A lone valine, set between two arginines in a helix, is the most distinctive residue of this site: a small hydrophobic knob on a surface rich in charged side chains and histidines. The target is a translational machinery protein from Pseudomonadota, and the binder is a helical minibinder of 83 residues. Every structure here, and every gain or loss in binding, is estimated by computation rather than measured.

Target sequence: MSVSHAVVWLDHQHAQILNPDAPEAPAVMLHAHAYQTRQHGSRVRTEHEFFGAVCDALSKAGEILVTGGHTAQADFRHYVGKHRAALAPQIAGWEILDRPTEAQLRVYAQHYFRRHDRMTGDTPLR

Starting design: SPEDLDGLSAEELIEYFREQAERVQNAEEADDLLWDIIYYYDDDFSEEQKREFKSIFYEIYNRYKDDSDELEDVREYFVRYIQ

Predicted starting complex, target first:
Amino acid sequence: MSVSHAVVWLDHQHAQILNPDAPEAPAVMLHAHAYQTRQHGSRVRTEHEFFGAVCDALSKAGEILVTGGHTAQADFRHYVGKHRAALAPQIAGWEILDRPTEAQLRVYAQHYFRRHDRMTGDTPLR
Amino acid sequence: SPEDLDGLSAEELIEYFREQAERVQNAEEADDLLWDIIYYYDDDFSEEQKREFKSIFYEIYNRYKDDSDELEDVREYFVRYIQ
């Protein structure tokens, strides 16, 4: 099998992760609330635990498309660079999307990877 | 995140960050320290403890803000979550 794909859409509260090549597989949904705890009241620690879980869910894909709002993408990109640098070469692109449905995200990612793979067929991911 | 800091009280964190602020020598070290400060900033701290965290943050930020544009990213992040 060649390169496996994943796409995420995220904001600060939710992440929707799916494999655009597996139409029968449902999206994985992550919620920032799941990482709140009584052990601390740090919003930044909670958000970093949420972003870490997003990274874990994406980690096995060969190529990843990250989508989301501008601010959430910037924060996630910083988190990846600082704490999950090994994931960065797997990220094929960063795209602004306004809260798509699961079906919209899947179609967007299918189109993205078809175009991306055509343009970068012999170019390694960073 | 620093592993050794998770067990510290608010007062111990404040003392730690004050000591580290005295030792910071450049904008890169300042950026790393500022991110640690916001990581441990806690909504459940007393108002005085919150003020002390903010004071340490801005002391470091203001000392190095002209040396690196990257410090603006951590300052904007801090402001977003500080009520």

At the start, binder helix 5 lays Tyr77 and Tyr81 against that valine, target Val44, and both hydrogen-bond to target Glu47. Binder helix 3 spans target Arg45, His48, His78 and Lys82, and the loop after it follows target Gly41 to Arg43. Each round alters the working design, meaning the best design so far.

Round 1. Adding Asp42Ser, Asp43Trp and Tyr81Gln to the binder should make binding much weaker. In the working design, both aspartates hydrogen-bond to the backbone of target Gly41, Asp43 pairs with target Arg43, and Tyr81 lies across target Arg43, Val44 and Glu47. The variant has no dependable modelled position, so its contacts are unknown. Losing a charge pair and a broad aromatic surface could plausibly explain the drop.

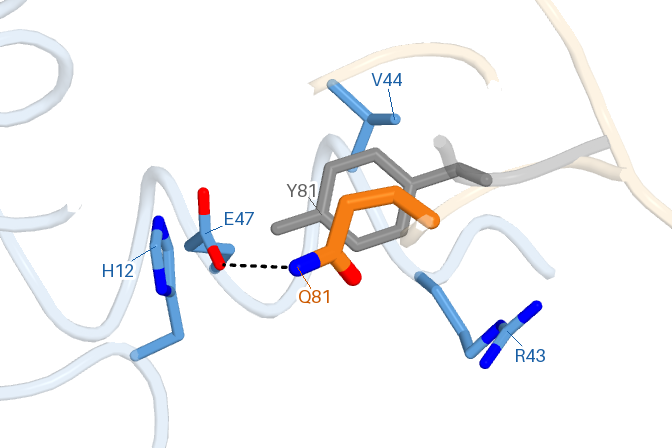
Tyr81Gln near target His12, Arg43, Val44 and Glu47, with the old side chain gray, the new one orange and target residues blue. Throughout, dashed lines are the polar contacts of just the one model drawn; the description keeps to bonds found in a majority of the models.

Round 2. With Asp31Glu and Asp42Met, affinity for the target is predicted to decrease. Binder Asp31 forms a salt bridge with target Lys82, while Asp42 sits against target Gly41. Glutamate keeps the charge at a longer reach, but methionine is a poor substitute for a carboxylate as a hydrogen-bond acceptor. Either could matter, and the variant's placement is too uncertain to say which.

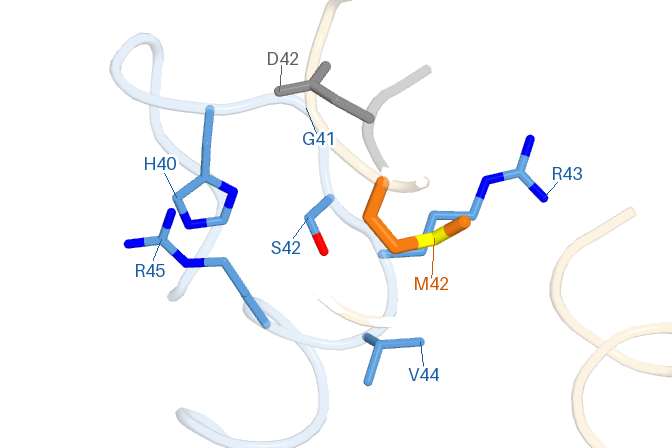
Asp42Met, laid onto the earlier design's pose, beside target His40 through Arg45.

Round 3. Asp6Gln with Tyr77Trp yields a binder expected to grip the target far less firmly than the working design. The first change removes the charge that pairs with target Arg45. The second replaces a ring lodged against target Val44 and Asp75 with a larger one, lacking the hydroxyl that suits Glu47. No reliable complex emerges, so lost polar contacts and crowding remain inferences.

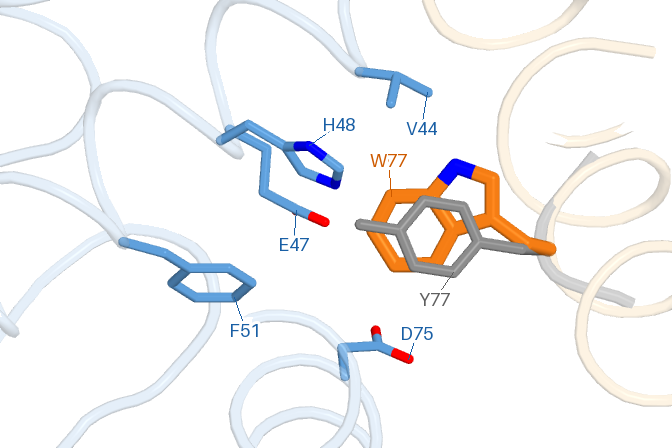
Tyr77Trp, overlaid on the earlier pose, among target Val44, Glu47, His48, Phe51 and Asp75.

Round 4. Consider Ile38Asp with Asp43Met, a pair that greatly worsens predicted binding. Binder Ile38 only grazes target Ser42 and Val44, but aspartate there would bring a charge beside a hydrophobic side chain. Methionine at 43, meanwhile, cannot keep the salt bridge to target Arg43. Both costs are plausible, though the model cannot settle on how this variant sits.

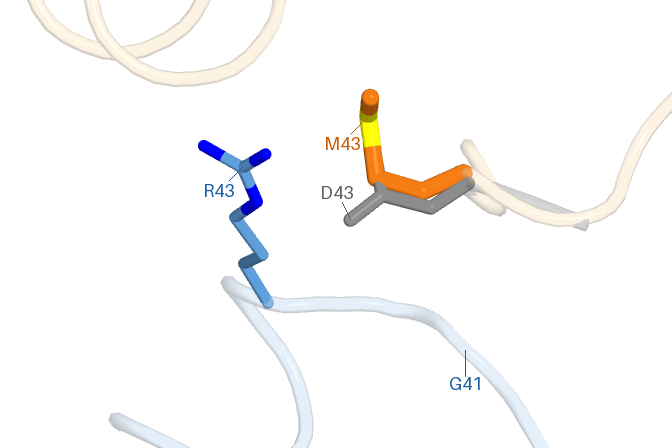
Asp43Met, superimposed on the earlier pose, with target Gly41 and Arg43.

Round 5. If the binder is given Asp6Leu, Arg80Gln and Tyr81Phe, it is predicted to bind far worse. Binder Asp6 and Arg80 form salt bridges with target Arg45 and Asp75 respectively, and neither replacement is charged. Phenylalanine keeps the ring of Tyr81 but drops the hydroxyl that bonds to target Glu47. The variant cannot be placed with confidence, and the combined loss of polar partners is a likely cause.

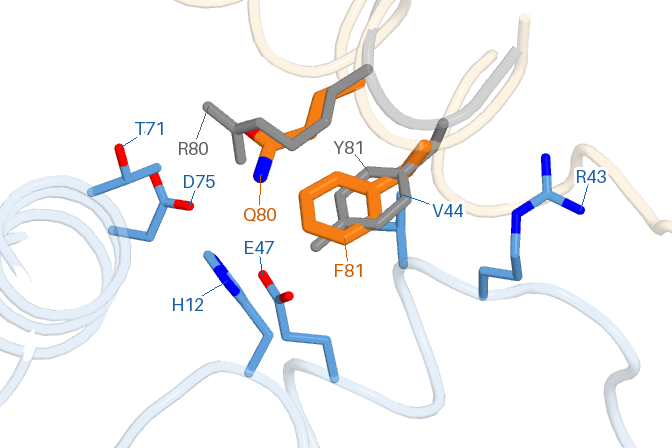
Tyr81Phe and Arg80Gln, with target residues including Arg43, Val44, Glu47 and Asp75.

Round 6. Adding Ile38Met to the binder should make binding tighter. Where isoleucine only brushes target Ser42 and Val44, methionine rests against Val44. Its longer, unbranched side chain probably reaches hydrophobic surface that isoleucine cannot. Nearby, binder Trp35 gains contact with target His48, and binder Tyr39 gains a hydrogen bond to target Arg45. Because the change comes alone, the gain belongs to it, and Met38 enters the working design.

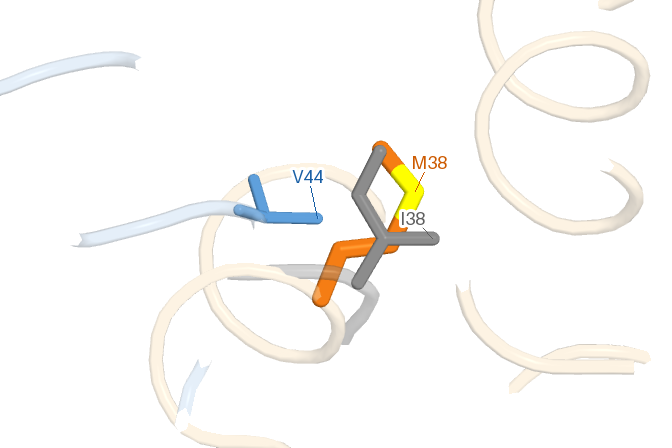
Ile38Met beside target Val44.

Round 7. With Tyr39His, Tyr40Met and Asp73Ser, affinity is expected to increase. Binder Tyr39 leans on target Arg45 and hydrogen-bonds to it. His39 gives up that bond but nestles among target Val44, Arg45 and His48, hydrogen-bonds to His48, and bonds backbone to backbone with Ser42. Binder Ser73 touches and hydrogen-bonds to target His78, where aspartate has no lasting contact. Met40, like the tyrosine it replaces, only skims the target.

The loop contacts also shift. The backbone of binder Leu8 now bonds to target Gln39 and His40, and binder Leu13 meets His40, while binder residues 41 to 43 lose contacts with target Gly41 and Ser42. Compact, uncharged polar groups may suit the target's histidines, but no single change can take the credit. All three are carried forward.

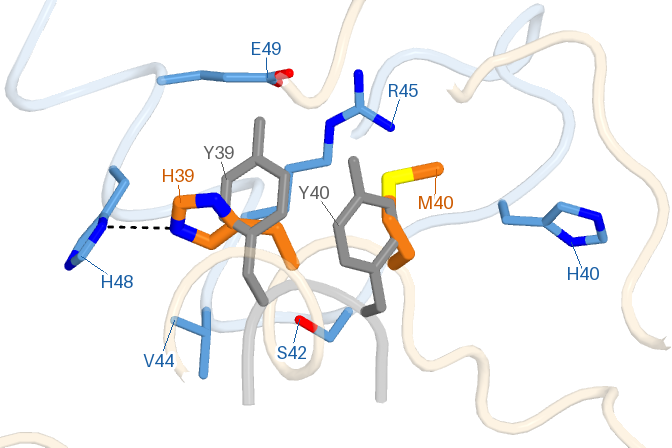
Tyr39His and Tyr40Met, with target His40, Ser42, Val44, Arg45, His48 and Glu49.

Round 8. Asp42Glu yields a binder predicted to hold the target far less firmly than the working design. Binder Asp42 now lies against target His40. Glutamate has the same charge and just one more methylene group, yet the variant has no trustworthy placement. This suggests that side-chain length or loop geometry matters here, and that negative charge alone is not enough.

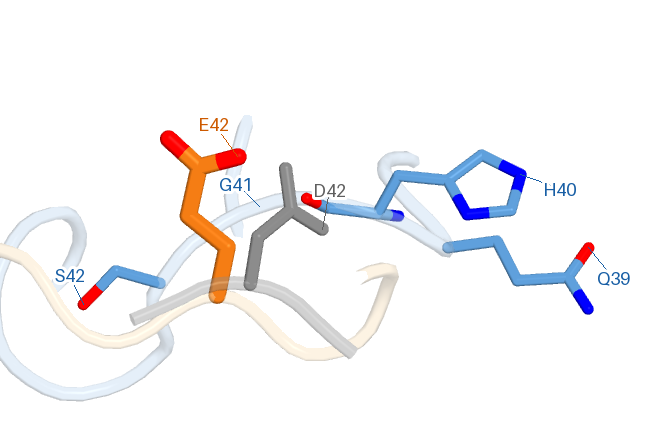
Asp42Glu beside target Gln39, His40, Gly41 and Ser42.

Round 9. Consider Gly7Glu, His39Glu and Asp42Ser, which together sharply worsen modelled binding. Binder Glu39 still hydrogen-bonds to target Ser42 and His48 but loses the ring's close fit against Val44, Arg45 and His48. Binder Ser42 merely brushes target His40, binder Leu8 loses its bond to target Gln39, and position 7 stays marginal. The surviving hydrogen bonds apparently cannot make up for the looser fit.

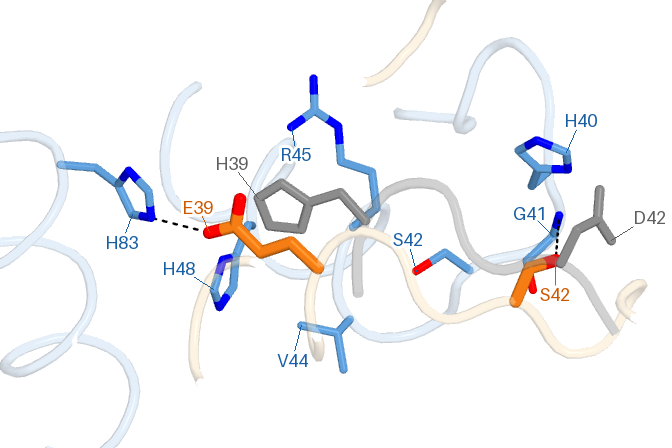
His39Glu and Asp42Ser, with target residues including His40, Ser42, Val44, Arg45 and His48.

Round 10. If the binder is given Ala10Pro, Asp32Phe and Met40Ile, it is expected to bind much worse. Pro10 and Ile40 both make closer contact with target His40, but Phe32 finds no steady partner in place of the salt bridge to target Lys82. Binder Glu70 takes up that lysine, and binder Tyr77 loses its snug contact with target Glu47. These losses, or strain from proline in helix 2, may outweigh the added contacts.

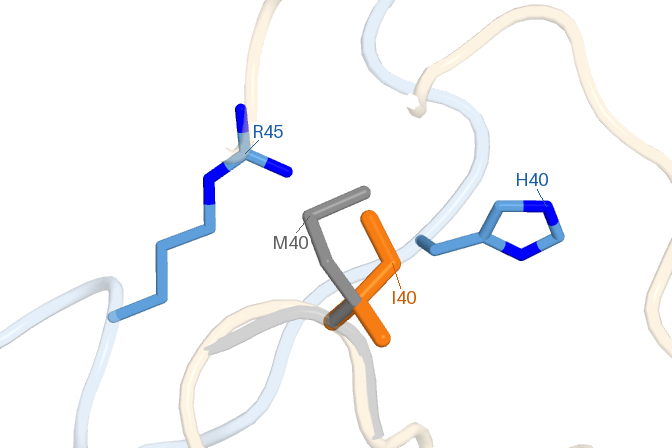
Met40Ile with target His40 and Arg45.

Round 11. Adding Ala10Pro, Arg80Met and Tyr81Phe should make binding far weaker. Binder Ala10 has only a glancing contact with target His40, whereas Arg80 pairs with target Asp75 and Tyr81 hydrogen-bonds to target Glu47. The variant's own contacts cannot be read reliably. As in round 5, both polar groups disappear from the end of helix 5, which points to their importance without separating them.

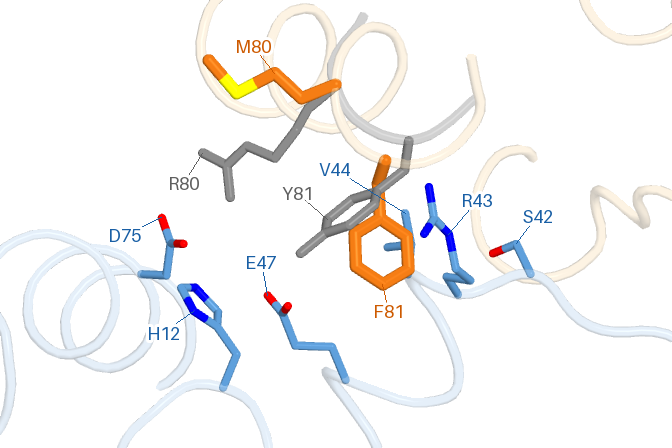
Tyr81Phe and Arg80Met, laid onto the earlier pose, near target Arg43, Val44, Glu47 and Asp75.

Round 12. With His39Glu and Met40Thr, predicted affinity falls steeply. Binder His39 fits among target Val44, Arg45 and His48, while Met40 is peripheral. No convincing complex is found. Glutamate may again fail to fill the ring's place, and threonine, branched close to the backbone, may also be less comfortable in helix 3.

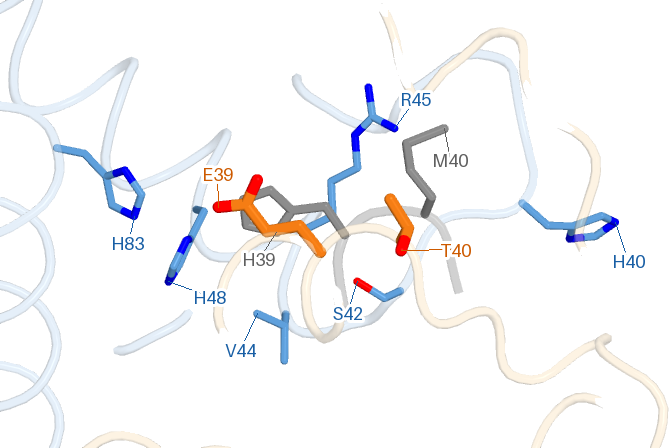
His39Glu and Met40Thr near target His40, Ser42, Val44, Arg45 and His48.

Round 13. Combining His39Glu, Asp42Ser and Lys54Arg yields a binder computed to grip much less firmly than the working design. Binder Lys54, in helix 4, has no regular target partner, whereas His39 engages the target helix and Asp42 meets target His40. The variant's position is unresolved. The changes at 39 and 42 also occur in round 9, making them the likelier causes.

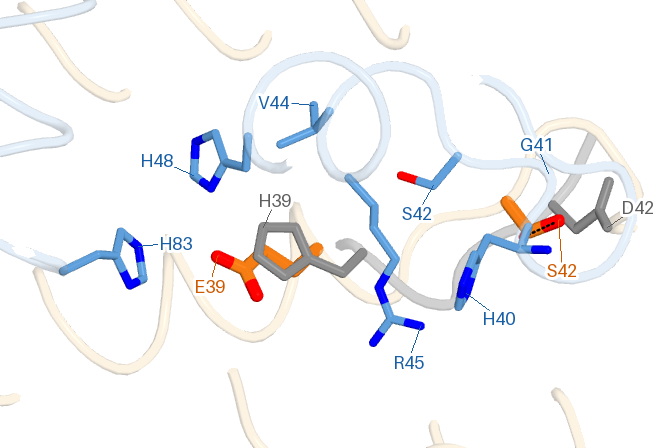
His39Glu and Asp42Ser near target His40, Gly41, Ser42, Val44, Arg45 and His48.

Round 14. Consider Leu8Trp with Leu13His, which is predicted to worsen binding greatly. Binder Leu8 holds target Gln39 and His40 through its backbone, and Leu13 offers His40 a nonpolar surface. Backbone bonds can survive a substitution in principle, but bulky tryptophan might displace the loop, and histidine makes position 13 more polar. Without a dependable model of the variant, both ideas stay tentative.

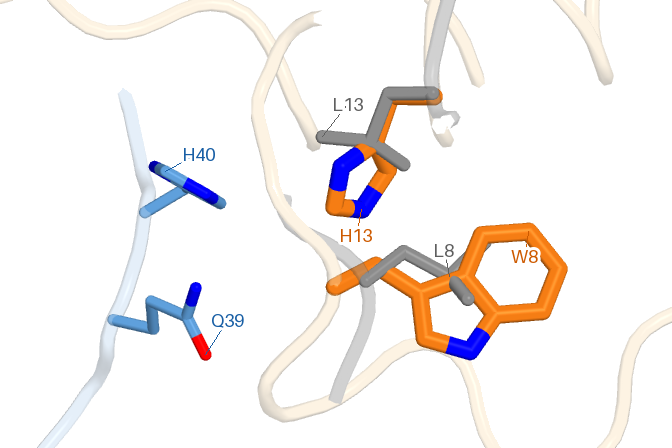
Leu8Trp and Leu13His, overlaid on the earlier pose, with target Gln39 and His40.

Round 15. If the binder receives His39Glu and Tyr77Met, it is expected to bind far worse. Glu39 keeps its contact and hydrogen bond with target His48 but lets go of Ser42, Val44 and Arg45. Met77 still touches target Val44 and Asp75 but no longer engages Glu47. Binder Asp31 gains contact with target Lys82, while Ser73 sits less closely against target His78. Each replacement seems to do only part of the job of a polar ring.

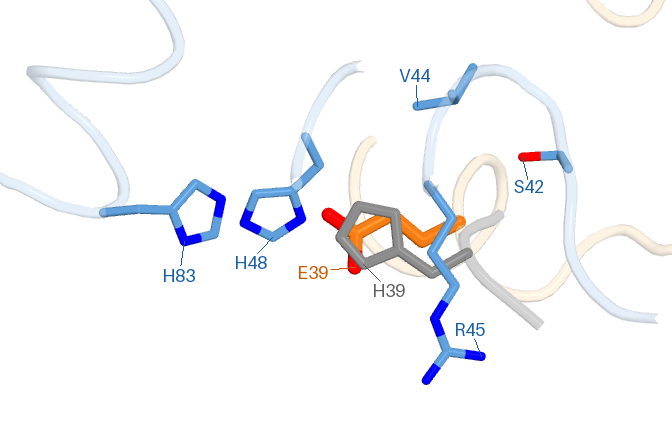
His39Glu with target Ser42, Val44, Arg45, His48 and His83.

Round 16. Adding Glu11Asp and Asp43Glu to the binder should make binding tighter. Neither position has a steady target contact before or after, since binder Asp43 by now lacks its original pairing with target Arg43. Both changes preserve charge, and their contacts do not explain the gain. Both join the working design.

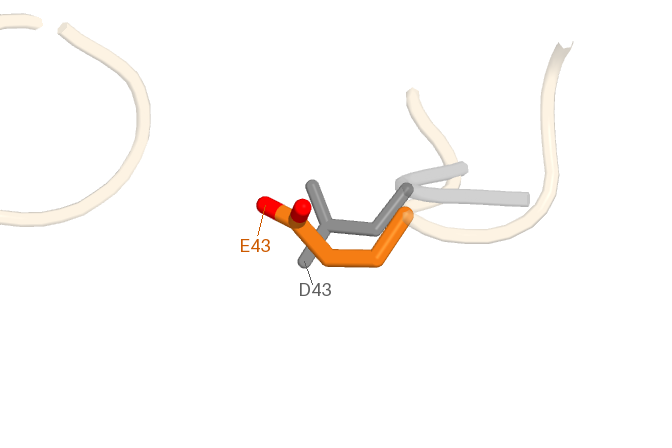
Asp43Glu, with no target residue close enough to be drawn.

Round 17. With His39Phe, Met40Glu and Tyr77Ser, affinity is predicted to drop greatly. Phenylalanine cannot reproduce the hydrogen bond from binder His39 to target His48. Glutamate puts a charge where Met40 now rests on target His40, and serine is probably too short to span target Val44, Glu47 and Asp75 as Tyr77 does. The variant has no clear placement, and any of these could contribute.

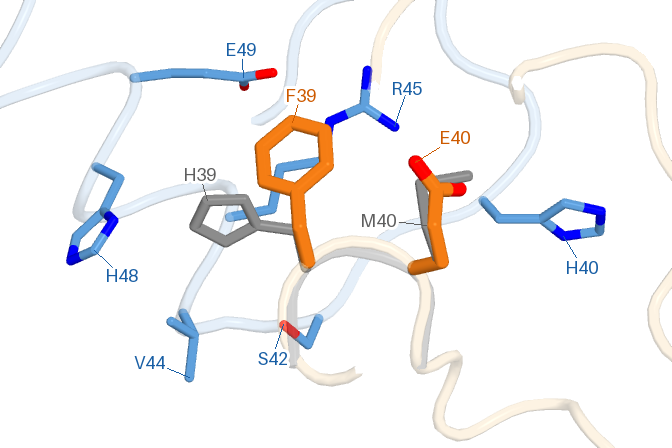
His39Phe and Met40Glu, superimposed on the earlier pose, near target His40, Val44, Arg45 and His48.

Round 18. Pro2Leu with Asp42Ser yields a binder expected to grip less firmly than the working design. Locally little alters: Leu2 still meets target Arg45, and binder Ser42 keeps the contact with target His40 and the bond to Gly41. Elsewhere, binder Leu13 leaves target His40, and His39 and Tyr41 lose their backbone-to-backbone bonds with target Ser42, although His39 still bonds to that residue. A new bond from binder Asp6 to target Gln39 apparently does not offset this disturbance.

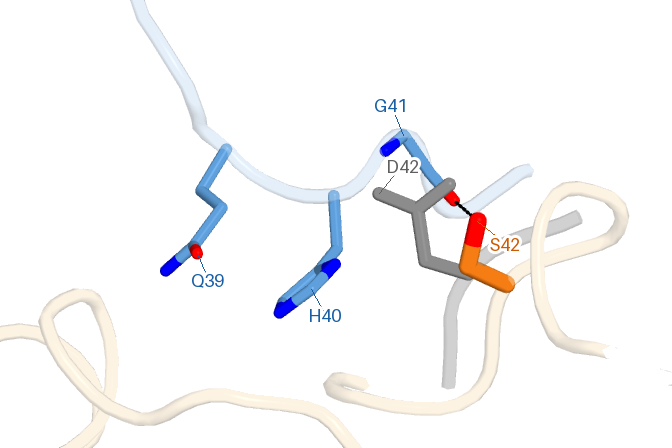
Asp42Ser beside target Gln39, His40 and Gly41.

Round 19. Consider Asp32Gln with Tyr41Phe, which worsens predicted binding. Gln32 loses the salt bridge to target Lys82, and binder Glu70 pairs with the lysine instead. Phe41 retains the backbone bond to target Ser42 but no longer presses against it. The parallel with round 10 suggests that Glu70 is an imperfect stand-in for Asp32, though neither round isolates that position.

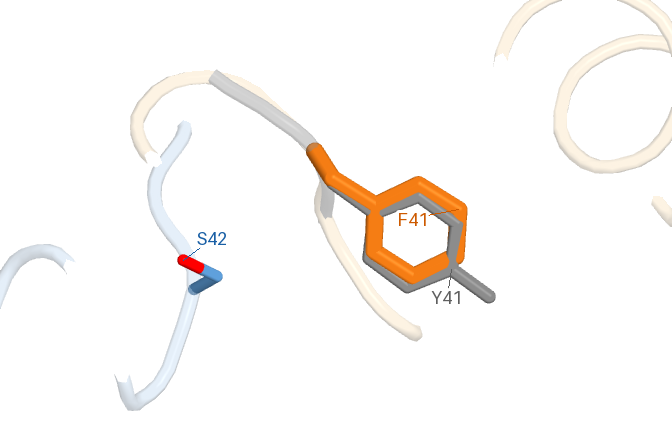
Tyr41Phe beside target Ser42.

The best design overall is the one from round 16. It carries Glu11Asp, Ile38Met, Tyr39His, Tyr40Met, Asp43Glu and Asp73Ser, and it is predicted to bind far better than the start, with a confidently modelled interface.

Final design: SPEDLDGLSADELIEYFREQAERVQNAEEADDLLWDIMHMYDEDFSEEQKREFKSIFYEIYNRYKDDSDELESVREYFVRYIQ

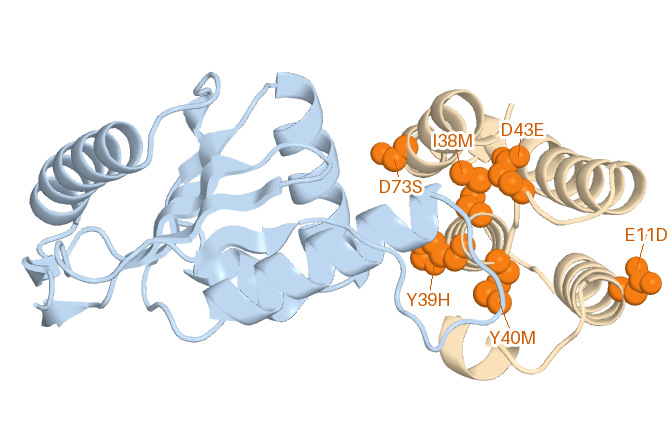
The whole final complex, with the target pale blue, the binder pale orange and side chains that differ from the start as orange spheres.

The predictions favor a binder that surrounds target Val44 with nonpolar surface while satisfying its polar neighbours. In binder helix 3, that means a broad Trp35, a long, flexible Met38, and His39, whose ring both fits the surface and hydrogen-bonds to target His48. In helix 5, Tyr77 and Tyr81 supply rings for the valine and hydroxyls for target Glu47, and small, polar Ser73 meets target His78. Around this core, the favored design matches charges: binder Asp6 with target Arg45, Asp31 and Asp32 with target Lys82, and Arg80 with target Asp75.

Along the target loop from Gln39 to Ser42, the predictions favor keeping the backbone bonds from binder Leu8, His39 and Tyr41, with Leu13, Met40, Phe45 and a short Asp42 gathered around target His40. They disfavor glutamate at binder position 42. On the less direct evidence of combined changes, they also disfavor glutamate at 39, replacing either tyrosine at 77 or 81, swapping the leucines at 8 and 13 for rings, and removing the charges at 6, 32 or 80.